User: How does a binder grip a surface crowded with positively charged arginines and lysines, with aromatic rings set among them? My target is an endonuclease domain-containing protein from Bifidobacterium, and the binder is a 90-residue helical minibinder.

Target: MSDHHVREYDLANTGRARALRRDMTPWERKLWYRFLTGRTPRWRRQKPIGRYIVDFYCAKARLVVELDGGGHYTGGQRVRDEERTRVLEERGMMVVRFANNQVDRMFDAVCARIEQVVRERLAGI

Starting binder: MSSEEKEEVLSELYALSDEELRKAVREGLKEIEGTKLGKRFLELVDEFIAEAEEDGEFPLSPEEEADIIEDAFVKLVIEVLEERERRRRR

Predicted starting complex, target first:
Amino acid sequence: MSDHHVREYDLANTGRARALRRDMTPWERKLWYRFLTGRTPRWRRQKPIGRYIVDFYCAKARLVVELDGGGHYTGGQRVRDEERTRVLEERGMMVVRFANNQVDRMFDAVCARIEQVVRERLAGI
Amino acid sequence: MSSEEKEEVLSELYALSDEELRKAVREGLKEIEGTKLGKRFLELVDEFIAEAEEDGEFPLSPEEEADIIEDAFVKLVIEVLEERERRRRR
């Protein structure tokens, strides 16, 4: 029952259980709590897929959504991002990225785009 | 509460570190225990657990259980803020 899970939350030190995950940014929290959490199909946050931990993942749509600061233009950063995308795509995932300022300034459009991609993926799966 | 006031409260919530959020959730759960809000919270937890089971995600890891508890509490906060906004519009 849900009370059992709540009691285990209070007894367990969830901070230690999460030591391997980084804190969500404010933009990630906004997208998660305002839009993604509680939706059907279900979304997951900070999901390990292979050697990567992705920001958000919808298993039924095989869709990864990631947020970034929009200013990562170093050559090393681009190479790592490209390899990350390729590895995820080899596993059958689609990767969609948004800049943090899109979540900040164009939140409804970000949400609509995610809904559109989910619908398209489910229709083709 | 106006849409701007709701957004300001939510922005402060979103800016918390994971540790700060965890502490706020623990304190909030004690305050709502045995109240109507506590009952609504448990309903949200049950809903999120059922969604996880439907999606074949059992057994839940400790991290996933903590995520569900925290998600349910924050959704409760959002529901309360939205209800207060609706009452001010009436």

Reply: It has to complement the charges and cover the rings without stranding polar groups away from water. Every structure and binding outcome here is a computed prediction, not a measurement.

User: The first candidate carries Phe41Asn and Glu57Asp. Keep or toss, binding-wise?

Reply: Toss; predicted binding worsens. Binder Phe41, in helix 3, only grazes target Val6, and asparagine finds no lasting partner. In the binder's loop, Asp57 keeps the salt bridge to target Arg44 and adds one to Lys47. These contacts don't explain the decline.

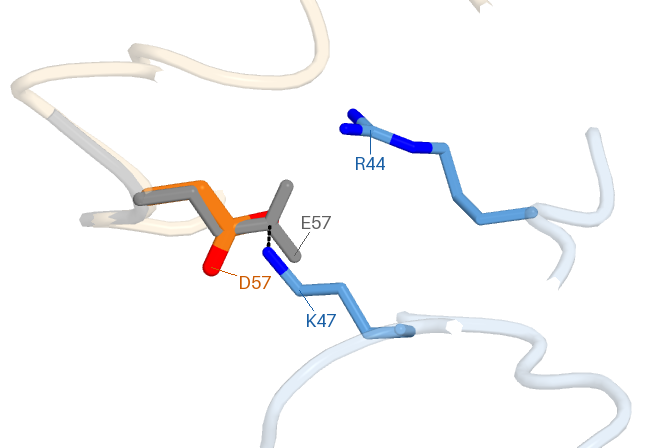
Glu57Asp near target Arg44 and Lys47, with the old side chain overlaid in gray, the new one in orange and target residues in blue. These views use one predicted model apiece and draw its polar contacts as dashes; the text follows the consensus of the predictions, so the two can differ.

User: Tighter or looser binding after Glu51Gln and Asp55Glu on the starting binder?

Reply: Tighter, by prediction, so this becomes the best design so far. Both sit in helix 3. Glu51 hardly reaches target Arg42, whereas Gln51 rests against it and hydrogen-bonds to target Thr40 and the Arg39 backbone. Position 55 trades a salt bridge with target Lys60 for packing against Pro41, Arg42 and Lys60, plus a hydrogen bond to the Arg42 backbone. A closer fit to this target loop probably helps, though neither edit is isolated.

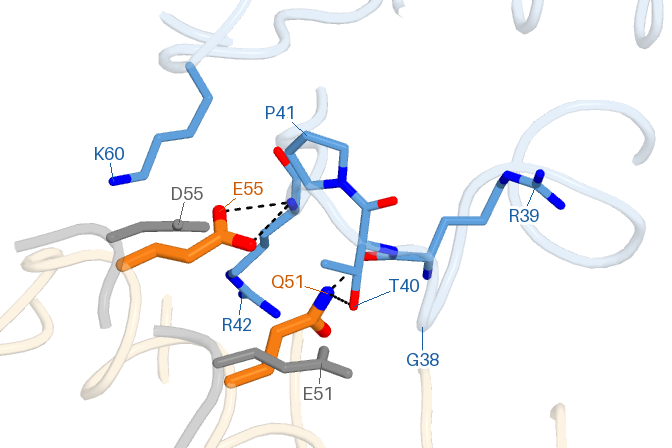
Glu51Gln and Asp55Glu beside target Arg39, Thr40, Pro41, Arg42 and Lys60.

User: Does adding Leu16Pro, Ala66Phe and Glu70His strengthen or weaken the complex?

Reply: Weakens it greatly in the prediction, leaving no reliable binding arrangement. Beforehand, the backbone of binder Leu16 hydrogen-bonds to target Arg29, while in helix 4 Ala66 touches target Thr14 and Arg18, and Glu70 engages target Arg18, Arg45 and Tyr33. Proline may distort its loop, or phenylalanine may crowd the interface, but the effects can't be separated.

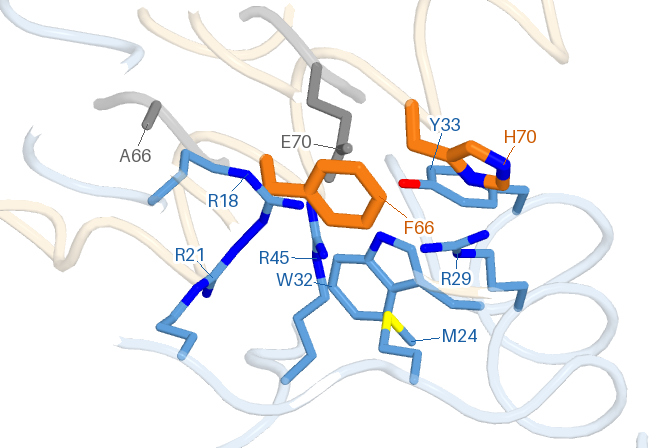
Glu70His and Ala66Phe laid onto the earlier pose, with target Arg18, Tyr33 and Arg45.

User: Could Glu7Gln with Asp71Leu cost the binder some of its grip?

Reply: Yes, the modelled grip loosens sharply, and the binder's placement becomes uncertain. Two salt bridges lose their acids: binder Glu7 to target Arg34, and binder Asp71 to target Arg45. Asp71 also hydrogen-bonds to target Trp32, which leucine's side chain cannot do. Either edit could be responsible.

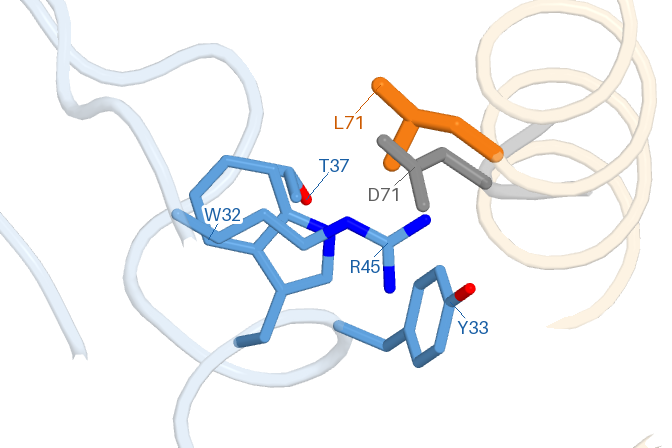
Asp71Leu among target Trp32, Tyr33, Thr37 and Arg45.

User: Ile32Val, Gln51Glu and Glu63Gln: keep or toss?

Reply: Toss; computed binding is far worse, and the binder shifts. Restoring Glu51 removes the hydrogen bonds to target Arg39 and Thr40. In helix 4, Glu63 touches target Ala17, while Gln63 bonds to the target's Arg21 backbone. Binder position 32 has no stable contact either way. This fits a useful role for Gln51 without proving it.

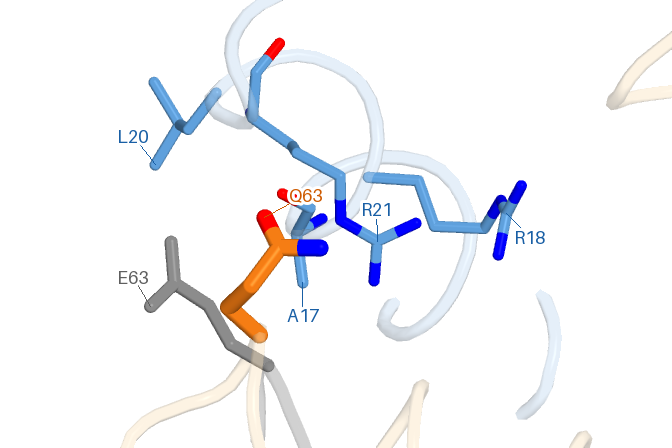
Glu63Gln near target Ala17, Arg18, Leu20 and Arg21.

User: Tighter or looser after Tyr14Gln, Ile68Met and Ile78Leu?

Reply: Looser, as modelled, with a shifted pose. Binder Tyr14, in helix 1, lies across target Pro26, Arg29, Lys30, Tyr33 and Arg34. Glutamine hydrogen-bonds to Arg34 but packs only against Arg29 and Lys30. In helix 4, Leu78 loses isoleucine's contact with target Tyr33, and position 68 stays marginal. Reduced nonpolar packing is a plausible cause.

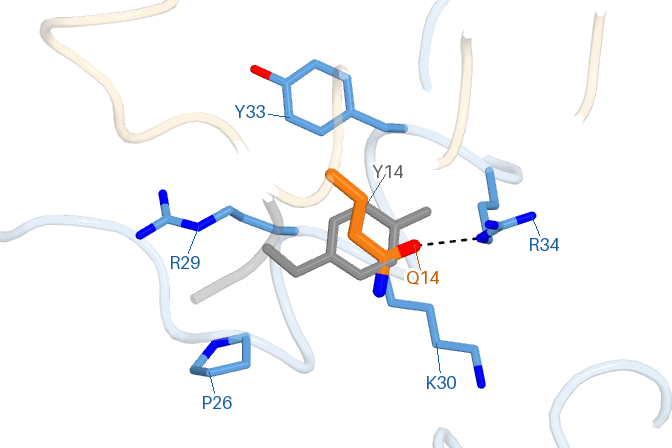
Tyr14Gln against target Pro26, Arg29, Lys30, Tyr33 and Arg34.

User: Does Leu10Asn alone strengthen or weaken the complex?

Reply: It weakens the predicted complex substantially. Both residues lie against target Arg34 from helix 1, but contacts vanish elsewhere, including binder Ser17's backbone hydrogen bond to target Arg29. Leucine may better suit the hydrocarbon stretch of the arginine, or help hold its own helix in place.

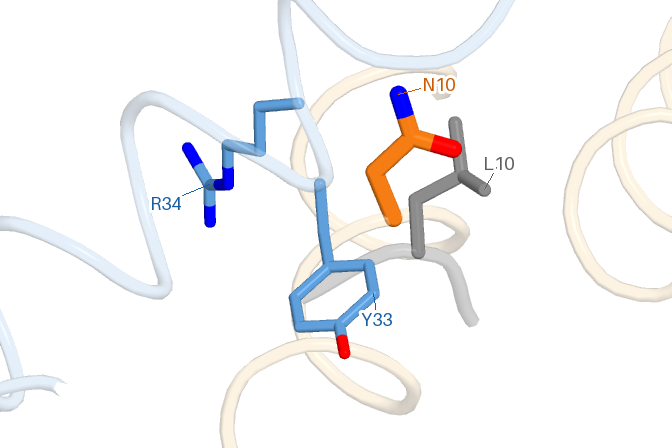
Leu10Asn overlaid beside target Tyr33 and Arg34.

User: Could Tyr14Phe cost the binder some grip?

Reply: No, the predicted grip tightens, and this candidate becomes the best design so far. Phenylalanine keeps the packing against target Pro26, Arg29, Lys30, Tyr33 and Arg34, and the backbone hydrogen bond to Arg29. Only the hydroxyl goes, which suggests the ring does the work and the hydroxyl is costly to remove from water. Contacts also change farther off, with binder Arg22 and Val25 meeting target Tyr9.

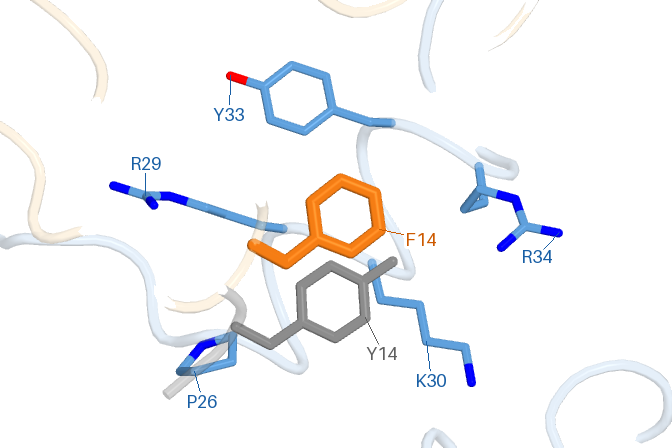
Tyr14Phe against target Pro26, Arg29, Lys30, Tyr33 and Arg34.

User: Ala15Ile, next door: keep or toss?

Reply: Toss; binding is expected to worsen. Alanine just brushes target Pro26 and Arg29. Isoleucine settles against Pro26, but binder Phe14 loses its backbone hydrogen bond to target Arg29. The branched side chain may nudge its neighbour out of position.

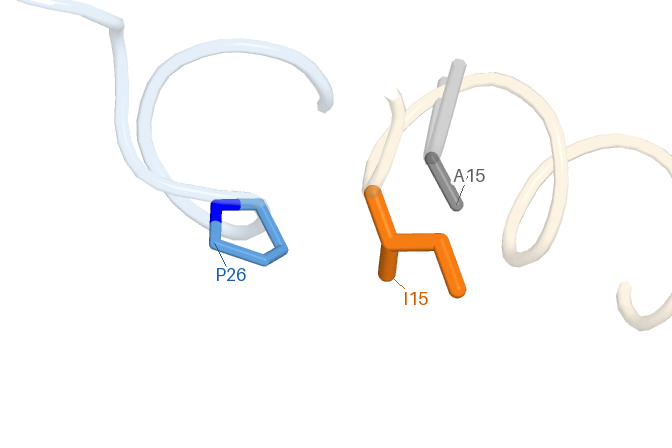
Ala15Ile beside target Pro26.

User: Tighter or looser after Glu33Ser?

Reply: Neither, really, in the prediction, so the edit is dropped. Glu33, in a binder loop, touches target Ser2, and its replacement has no persistent partner. That contact at the target's tip appears dispensable.

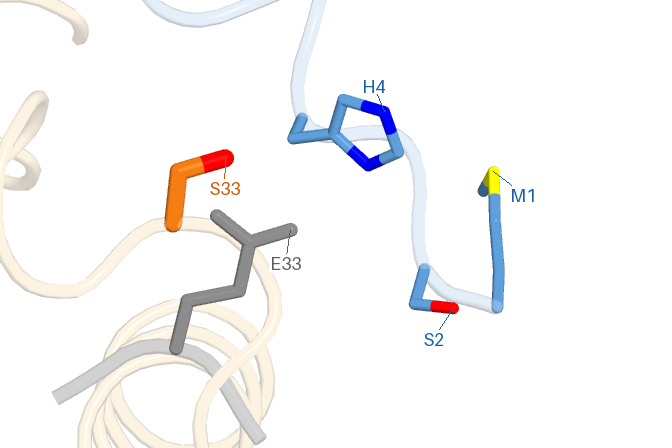
Glu33Ser near target Met1, Ser2 and His4.

User: Do Arg22Phe, Leu29Trp and Gln51Asn strengthen or weaken the complex?

Reply: They weaken the modelled complex severely. In helix 2, Phe22 trades arginine's contacts with target Tyr9 and Asn13 for Leu11, Thr14 and Gly15. Trp29 keeps leucine's contact with target Val6 and adds a hydrogen bond to its backbone. The shorter Asn51 bonds to target Thr40 instead of engaging Arg39 and Arg42. The binder moves, perhaps to accommodate the rings, though no single edit can be blamed.

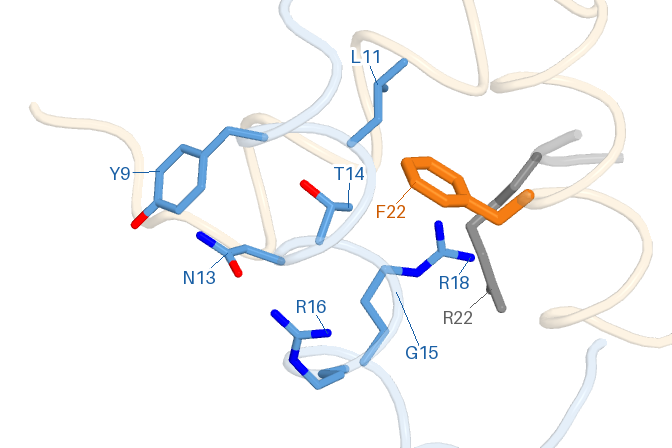
Arg22Phe near target Tyr9, Leu11, Asn13, Thr14 and Gly15.

User: Could Leu10Trp with Ala66Val cost some grip?

Reply: Yes, the computed grip loosens a great deal. Trp10 touches target Tyr33 as well as Arg34, and Val66 meets target Tyr9 just as alanine does, so these contacts offer little explanation. Taken with Leu10Asn, this may mean position 10 needs a medium-sized nonpolar residue, but valine, a poorer helix former than alanine, could contribute.

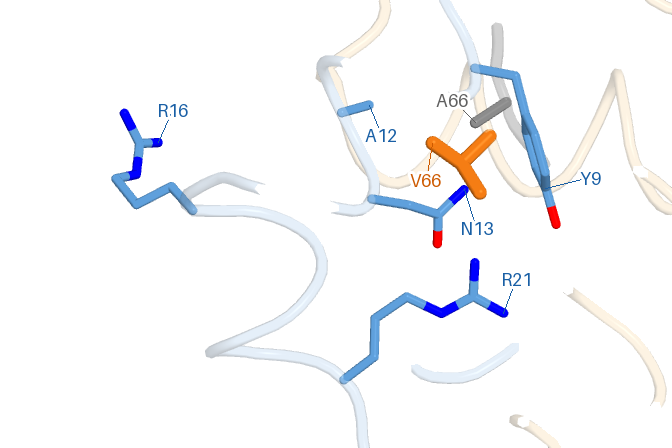
Ala66Val near target Tyr9, Ala12, Asn13, Arg16 and Arg21.

User: Lys75Arg: keep or toss?

Reply: Either. Predicted binding is about the same, and lysine stays. From helix 4, lysine leans on target Thr37, while arginine hydrogen-bonds to its backbone. The charge is unchanged, and the two contacts seem interchangeable.

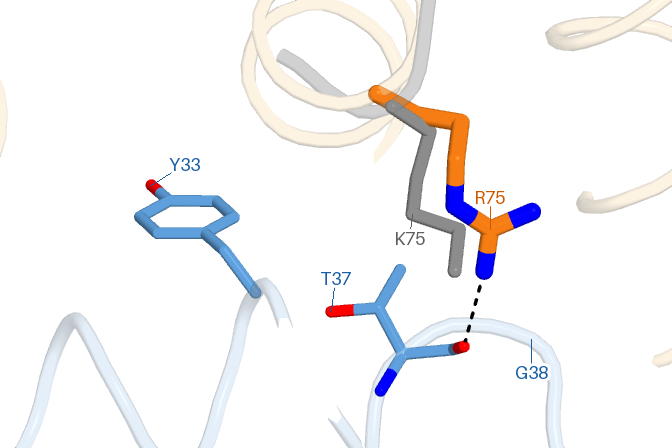
Lys75Arg beside target Tyr33, Thr37 and Gly38.

User: Tighter or looser after Asp18Asn, Phe48Tyr and Glu70Gln?

Reply: Tighter, as predicted, making this the best design so far. Binder Asp18, in helix 2, forms a salt bridge with target Arg29 but sits close to the negative target Asp23. Neutral Asn18 hydrogen-bonds to both, and to the target's Arg22 backbone. Binder Tyr48 covers target Thr37 and Gly38 as phenylalanine does, and position 70 switches its hydrogen bond from target Tyr9 to Tyr33. Relief of charge repulsion is an appealing explanation, but the three edits share the credit.

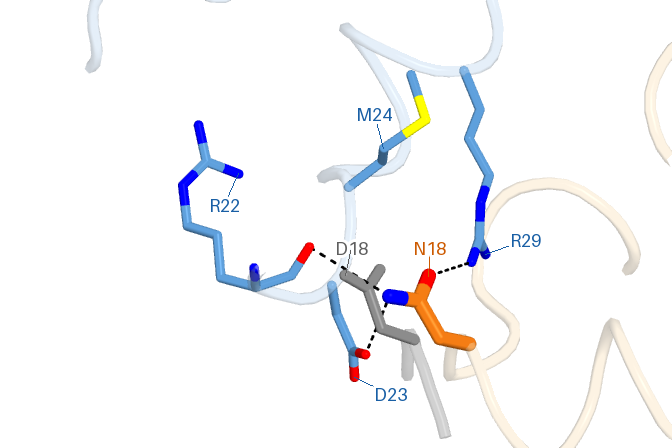
Asp18Asn among target Arg22, Asp23, Met24 and Arg29.

User: Does Leu29Ile strengthen or weaken that complex?

Reply: It does neither in the prediction, so leucine remains. Leucine has no regular target contact in this design, whereas isoleucine reaches target Val6. Extra packing near the start of the target chain apparently adds little.

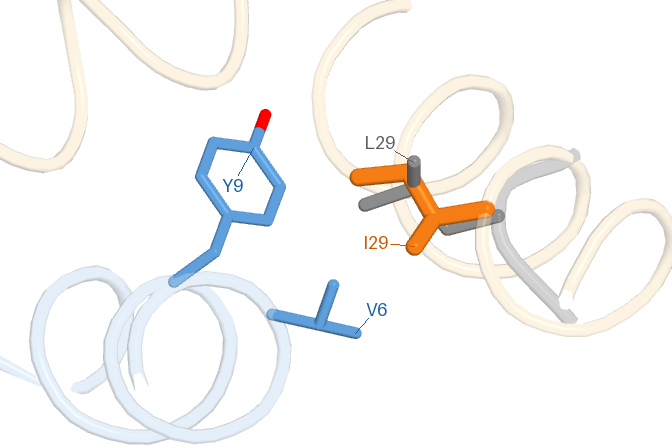
Leu29Ile overlaid near target Val6 and Tyr9.

User: Could Asp71Lys cost the binder some grip?

Reply: Yes, the predicted grip loosens drastically, and no trustworthy pose emerges. Binder Asp71, in helix 4, hydrogen-bonds to target Trp32 and Tyr33 and pairs with Arg45. Lysine would put a longer, positive side chain beside that arginine. The earlier candidate containing Asp71Leu also loses its pose, consistent with a need for a carboxylate here.

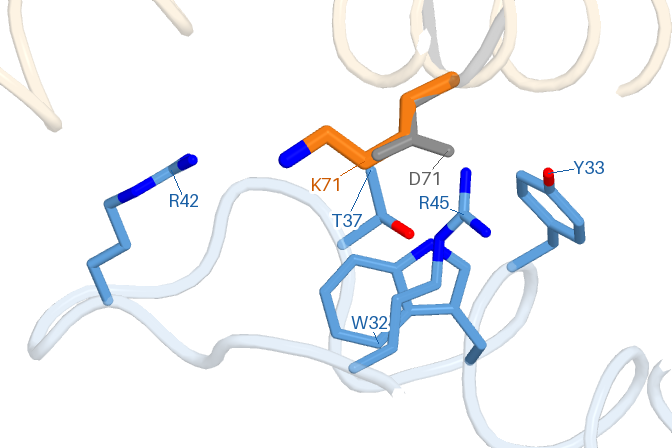
Asp71Lys laid onto the earlier pose, with target Trp32, Tyr33 and Arg45.

User: Tighter or looser after Arg26Lys?

Reply: Neither, really; modelled binding holds level, and arginine is retained. In helix 2, Arg26 has no settled target partner, and lysine only skims target Leu11. Binder Asn18 and Glu63 pick up contacts with target Arg21, without evident benefit.

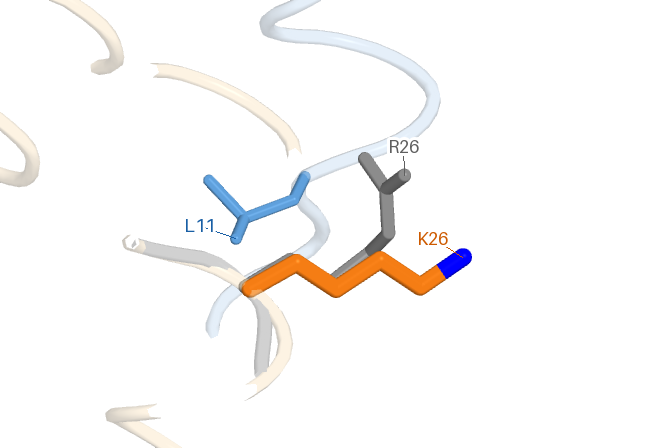
Arg26Lys overlaid near target Leu11.

User: Which design comes out best overall?

Reply: The one combining Tyr14Phe, Asp18Asn, Phe48Tyr, Glu51Gln, Asp55Glu and Glu70Gln. Its predicted binding is far better than the starting binder's, and its interface is modelled with confidence.

Final binder: MSSEEKEEVLSELFALSNEELRKAVREGLKEIEGTKLGKRFLELVDEYIAQAEEEGEFPLSPEEEADIIQDAFVKLVIEVLEERERRRRR

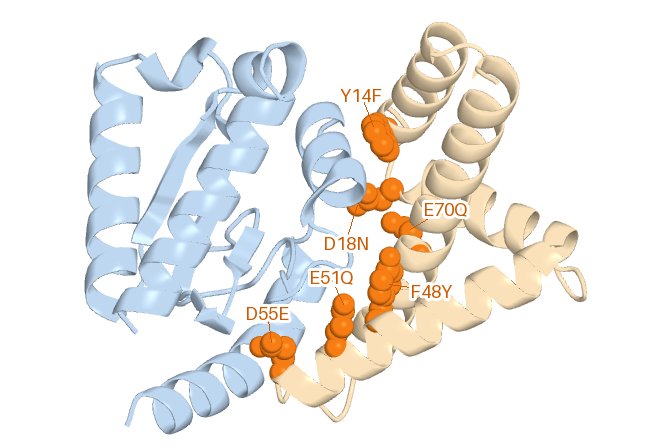
The whole final complex, with the target pale blue, the binder pale orange and side chains that differ from the start as orange spheres.

User: So what does this target want from a binder?

Reply: The predictions favor nonpolar packing on the target helix that carries Tyr33, with acids placed against the surrounding positive charges. Single edits give the clearest support to three binder positions: a phenylalanine ring at 14, spanning target Pro26 to Arg34; leucine at 10, against target Arg34; and aspartate at 71, joining target Trp32, Tyr33 and Arg45.

Around them, binder Glu7, Glu55, Glu57, Glu63, Glu64 and Asp67 form salt bridges, while Val74 and Ile78 cover target Tyr33. Neutral amides appear to suit binder position 18 beside target Asp23, position 51 against the target's loop backbone, and position 70 at target Tyr33, although that evidence comes from combined edits.

The predictions disfavor a positive charge at binder position 71, a small polar residue at 10 and a bulky branch at 15. Less certainly, they argue against losing the ring at 14 or enlarging positions 10 and 66. Contacts with the target's first few residues seem to matter little, and a new contact can come at the expense of an established one.